# Nanobody substitutions against a PadR domain

The target is a PadR N-terminal domain-containing transcription regulator from Lactobacillales.

Target sequence: MNNQLNKGVIDLFLLLLLKKKDNYGYELTKISAENLNITEGAVYPVLRRLAKMGYLEIYQKVENKREKKFYRLNEKGLQYLEMLLSEWNNIDEAIKKFK

Starting nanobody binder, numbered sequentially: QVQLVESGGGLVQAGGSLRLSCAASGYTSSILGMGWYRQAPGKERELVAGIDLSSGNAYYADSVKGRFTISRDNAKNTVYLQMNSLKPEDTAVYYCAAIGGLFAKEDYWGQGTQVTVSS

All structures and outcomes here are computed predictions, untested by experiment.

Variant 1. The binder substitutions p.Gly101Asp and p.Leu102Tyr, in CDR3, make the modelled interaction much weaker than in the template (the best design so far). No reliable pose emerges. Leu102 normally nestles against target Leu12, Leu84, Glu87 and Trp88, and Gly101 grazes Gly8, Leu84 and Glu87. Added bulk or charge may disturb this fit.

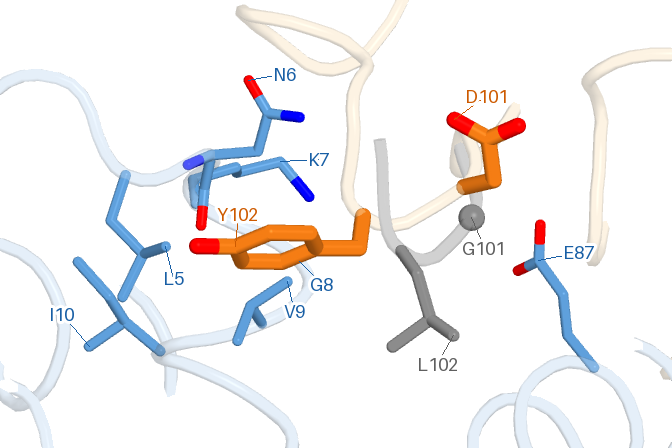
Substitutions p.Gly101Asp and p.Leu102Tyr on the template's pose near target Gly8, Val9 and Glu87, with old side chains gray, new ones orange and target residues blue. In every panel, a dashed line is a polar contact in that particular model; the text counts only contacts that most of the models share.

Variant 2. With p.Leu102Gly and p.Ala104Trp, the modelled interaction weakens sharply and the pose is uncertain. Glycine removes the hydrophobic side chain at 102, while tryptophan may crowd the backbone hydrogen bond between binder 104 and target Lys7. Either could be responsible.

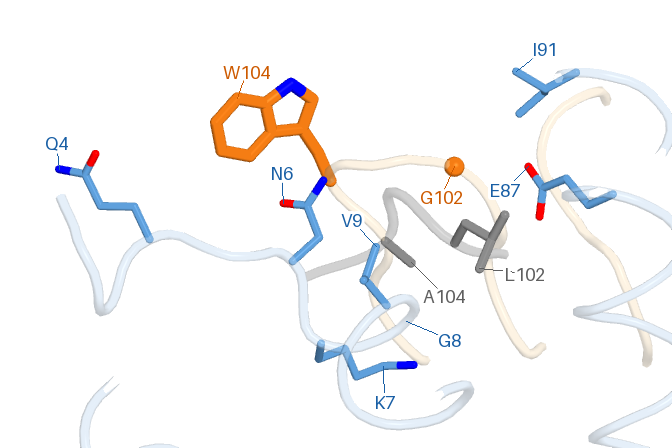
Substitutions p.Leu102Gly and p.Ala104Trp on the template's pose near target Lys7, Val9 and Glu87.

Variant 3. Combining p.Leu32Pro in CDR1 with p.Gly101Ser and p.Lys105Tyr gives a much weaker modelled interaction, without a dependable pose. Leu32 rests on target Met83 and Leu84, whereas Lys105 only brushes Asn6 and Lys7. Introducing proline and removing glycine may both restrict the loops' shapes.

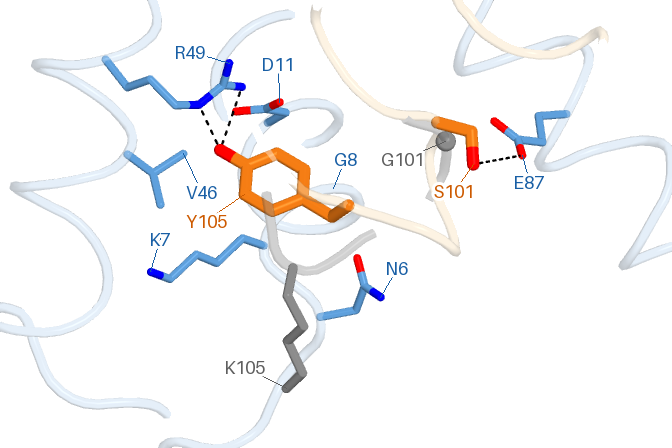
Substitutions p.Gly101Ser and p.Lys105Tyr near target Asn6, Lys7 and Glu87.

Variant 4. With p.Leu102Phe alone, the modelled interaction gets stronger. The ring keeps leucine's packing partners and adds target Gly8, Val9 and Ile91. Its backbone still bonds to Glu87 but exchanges Val9 for Asn6, and binder Gly100 gains a backbone hydrogen bond to target Lys7. Fuller coverage of the hydrophobic patch plausibly explains the gain. This variant becomes the template.

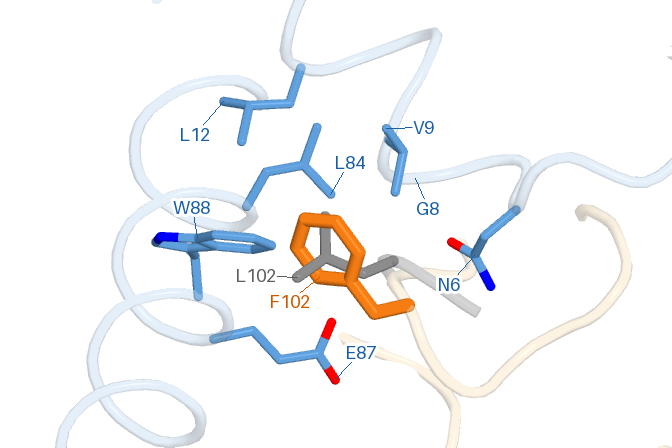
Substitution p.Leu102Phe among target Val9, Leu12, Leu84 and Trp88.

Variant 5. The pair p.Gly101Tyr and p.Asp107Glu leaves the modelled interaction far weaker. No pose is trustworthy. Tyrosine may be too large for glycine's place, and glutamate lengthens a side chain that already forms salt bridges with target Lys7 and Arg49.

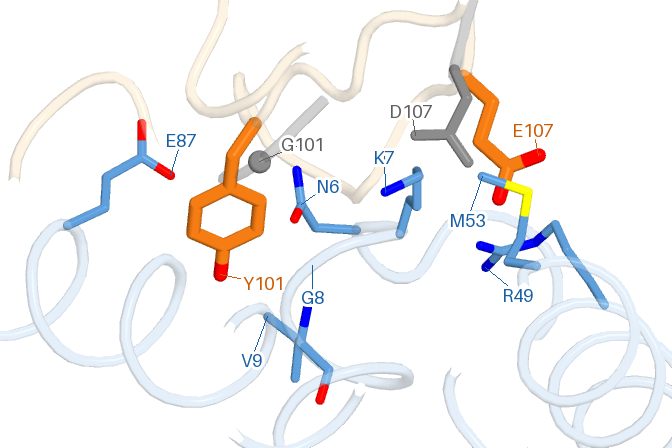
Substitutions p.Gly101Tyr and p.Asp107Glu on the template's pose near target Lys7, Arg49 and Glu87.

Variant 6. On its own, p.Asp107Glu also greatly weakens the modelled interaction. Glutamate keeps the bridge to target Arg49 and touches Met53, but neither it nor binder Gly100 now bonds to Lys7. New packing by binder Glu106 on those two basic residues does not compensate. Since the charge is unchanged, side-chain length appears to matter.

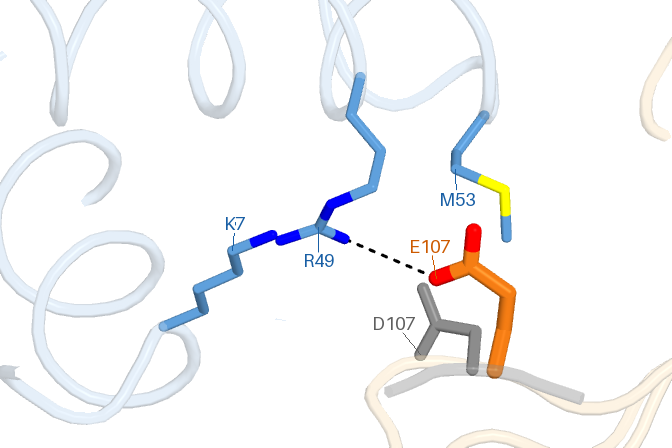
Substitution p.Asp107Glu beside target Lys7, Arg49 and Met53.

Variant 7. After p.Phe103Tyr, the modelled interaction is about the same. Both rings lie against target Glu87 and Ile91, and the hydroxyl finds no new partner. The template keeps phenylalanine.

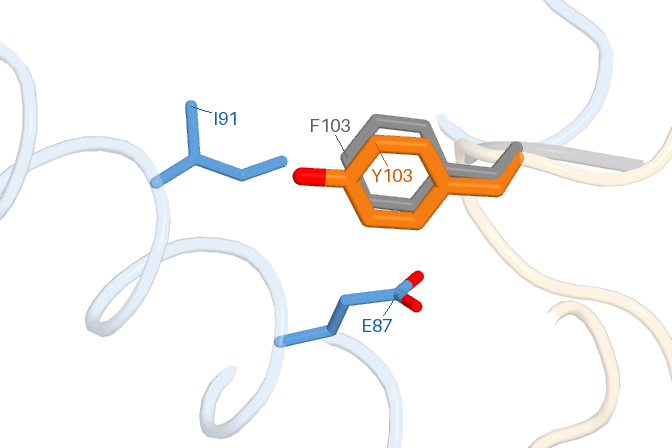
Substitution p.Phe103Tyr beside target Glu87 and Ile91.

Variant 8. Together, p.Leu32His, p.Tyr59Lys and p.Gly101Arg make the modelled interaction much weaker, with no settled pose. Tyr59, in CDR2, normally lies on target Lys76 and Gln79, so lysine there may meet repulsion. Altered packing at 32 and crowding at 101 are also possible causes.

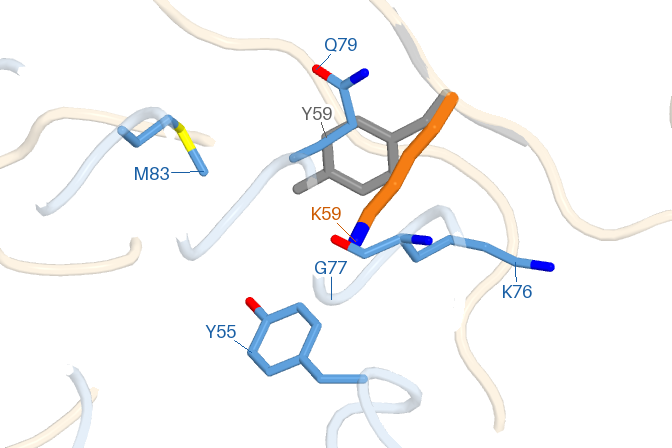
Substitution p.Tyr59Lys on the template's pose near target Tyr55, Lys76 and Gln79.

Variant 9. The single substitution p.Gly101Gln weakens the modelled interaction drastically and leaves the pose unresolved. Gly101 only skims target Asn6, Gly8, Leu84 and Glu87, so its value probably lies in its small size or backbone freedom. That fits every earlier replacement here.

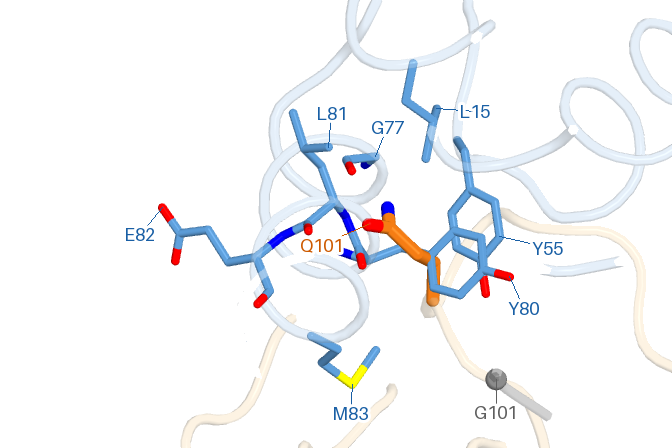
Substitution p.Gly101Gln on the template's pose, with target Tyr80 and Met83 among the residues drawn.

Variant 10. With p.Gly100Arg and p.Phe102Leu, the modelled interaction becomes stronger. Arg100 forms a salt bridge with target Asp11, bonds through its backbone to Tyr80, and packs on Lys7 and Arg49 despite the like charge. Leu102 makes backbone bonds to target Gly8 and Val9. Binder Tyr59 gains a hydrogen bond to target Tyr55, while binder Asp107 loses its Lys7 bridge. Because 102 simply reverts, arginine probably drives the gain, though it is untested beside phenylalanine. Both substitutions enter the template.

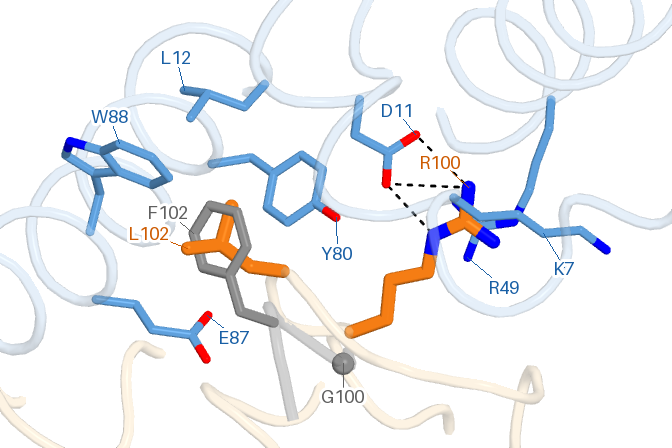
Substitutions p.Gly100Arg and p.Phe102Leu near target Asp11, Arg49, Tyr80 and Trp88.

Variant 11. Under p.Leu32Lys, p.Tyr59Gly and p.Leu102Gly, the modelled interaction gets far weaker and lacks a credible pose. The glycines strip away the side chains contacting target Tyr55 and Trp88, and lysine brings charge toward Met83 and Leu84. Their effects cannot be separated.

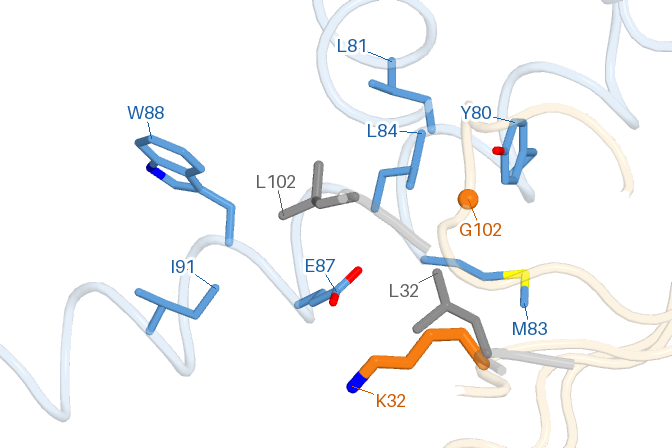
Substitutions p.Leu32Lys and p.Leu102Gly on the template's pose near target Met83, Leu84 and Trp88.

Variant 12. The set p.Gly33Leu, p.Asp52Asn and p.Leu102Tyr weakens the modelled interaction severely. The pose is unreliable. Binder 33 and 52 both neighbor target Met83, where leucine may not fit. Phenylalanine was accepted at 102, so any penalty from tyrosine might reflect its hydroxyl in hydrophobic surroundings.

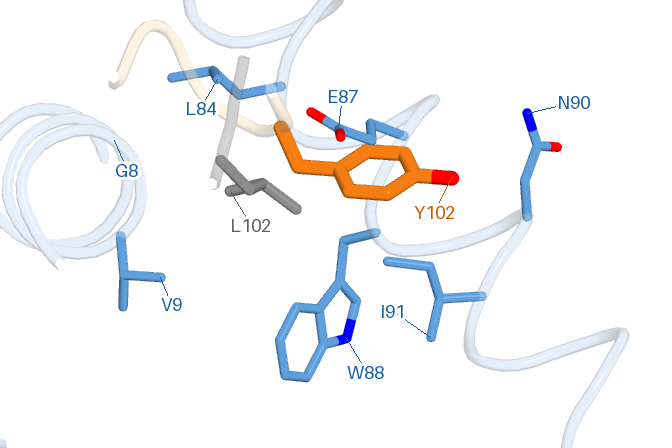
Substitution p.Leu102Tyr on the template's pose near target Val9, Leu84 and Trp88.

Variant 13. Pairing p.Leu32Lys with p.Asp107Asn yields a much weaker modelled interaction and no convincing pose. Neutral asparagine cannot keep the salt bridge to target Arg49, and lysine may suit the Met83 and Leu84 surface poorly.

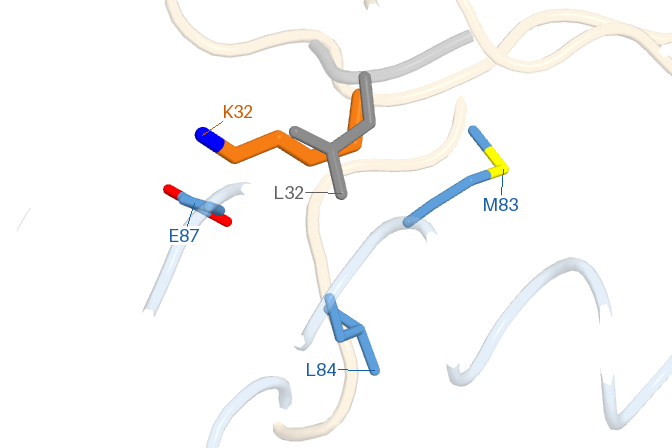
Substitution p.Leu32Lys on the template's pose near target Met83, Leu84 and Glu87.

Variant 14. With p.Asp52Phe and p.Gly101Tyr, the modelled interaction is again far weaker, with the pose in doubt. Losing Gly101 could suffice, so this says little about an aromatic ring beside target Met83.

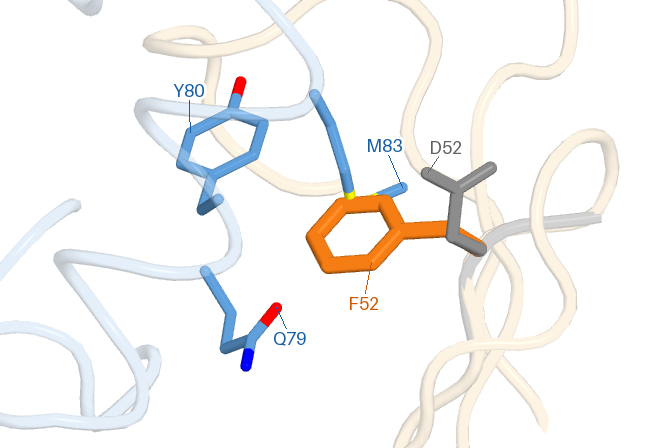
Substitution p.Asp52Phe on the template's pose near target Gln79, Tyr80 and Met83.

Variant 15. The combination p.Leu32Ala, p.Asp52Ser and p.Lys105Asp strengthens the modelled interaction. Ala32 and Ser52 still touch target Met83, although binder 32 and 102 no longer pack on Leu84. Lys105 had no lasting contact, whereas Asp105 hydrogen-bonds to target Asn6 and the Lys7 backbone. Binder Ser30 and Ala104 gain bonds to target Glu87 and Gly8, respectively. An acid near Lys7 and less bulk near Met83 may both help, but neither is isolated. All three join the template.

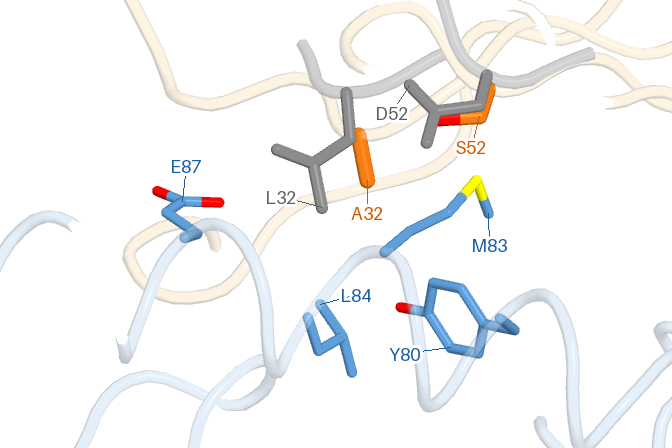
Substitutions p.Leu32Ala and p.Asp52Ser near target Met83, Leu84 and Glu87.

Variant 16. With p.Ala104Phe and p.Asp105Gln, the modelled interaction becomes much weaker. Gln105 preserves aspartate's hydrogen bonds but lacks its charge, and Phe104 loses the backbone bond to target Gly8. Binder Ser30 and Tyr59 also lose their bonds to target Glu87 and Tyr55, suggesting that the whole binder shifts.

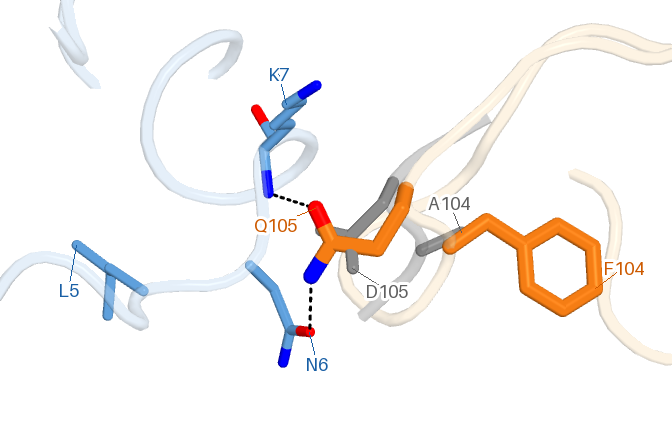
Substitutions p.Ala104Phe and p.Asp105Gln beside target Leu5, Asn6 and Lys7.

Variant 17. Introducing p.Ser52Asn and p.Leu102Ala weakens the modelled interaction greatly, leaving no secure pose. Alanine is probably too short to replace leucine against target Val9, Leu12 and Trp88, though asparagine beside Met83 may contribute.

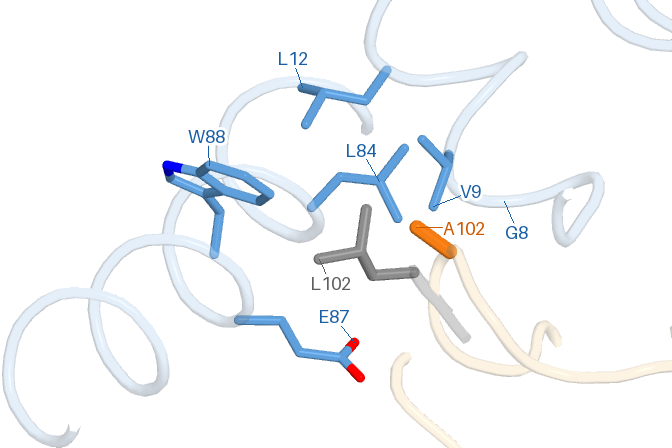
Substitution p.Leu102Ala on the template's pose near target Val9, Leu12 and Trp88.

The best design is variant 15, carrying p.Leu32Ala, p.Asp52Ser, p.Gly100Arg and p.Lys105Asp. Its modelled interaction is much stronger than the starting binder's, and its interface is predicted with confidence.

Final sequence: QVQLVESGGGLVQAGGSLRLSCAASGYTSSIAGMGWYRQAPGKERELVAGISLSSGNAYYADSVKGRFTISRDNAKNTVYLQMNSLKPEDTAVYYCAAIRGLFADEDYWGQGTQVTVSS

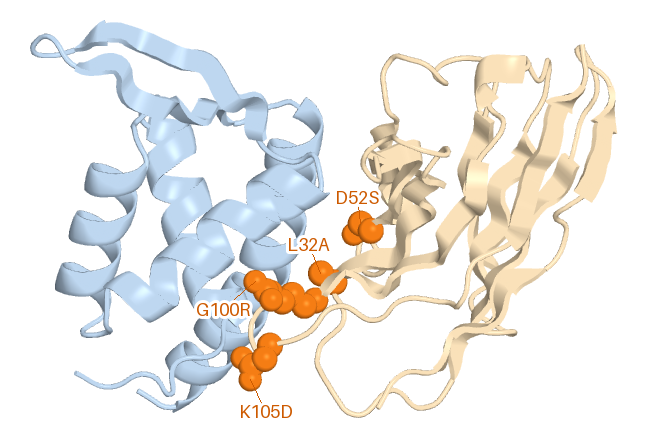
The final complex, with the target pale blue, the binder pale orange and side chains that differ from the start as orange spheres.

For this target, the predictions favor an interface centered on binder CDR3. Position 102 suits leucine or phenylalanine against target Val9, Leu12 and Trp88, next to glycine at 101 and an aromatic ring at 103 against Ile91. Arg100 pairs with target Asp11, Asp107 with Arg49, and Asp105 with Asn6 and Lys7, while Ala104 bonds to the Gly8 backbone. Outside CDR3, small residues at 32 and 52 fit beside target Met83, Tyr59 meets Tyr55, and the unchanged framework residues Tyr37 and Trp109 rest on Met53.

The predictions argue most directly against replacing binder Gly101 or lengthening Asp107. They also disfavor glycine, alanine or tyrosine at 102, large rings at 104, lysine at 32 and loss of Tyr59, although those changes appear only in combinations.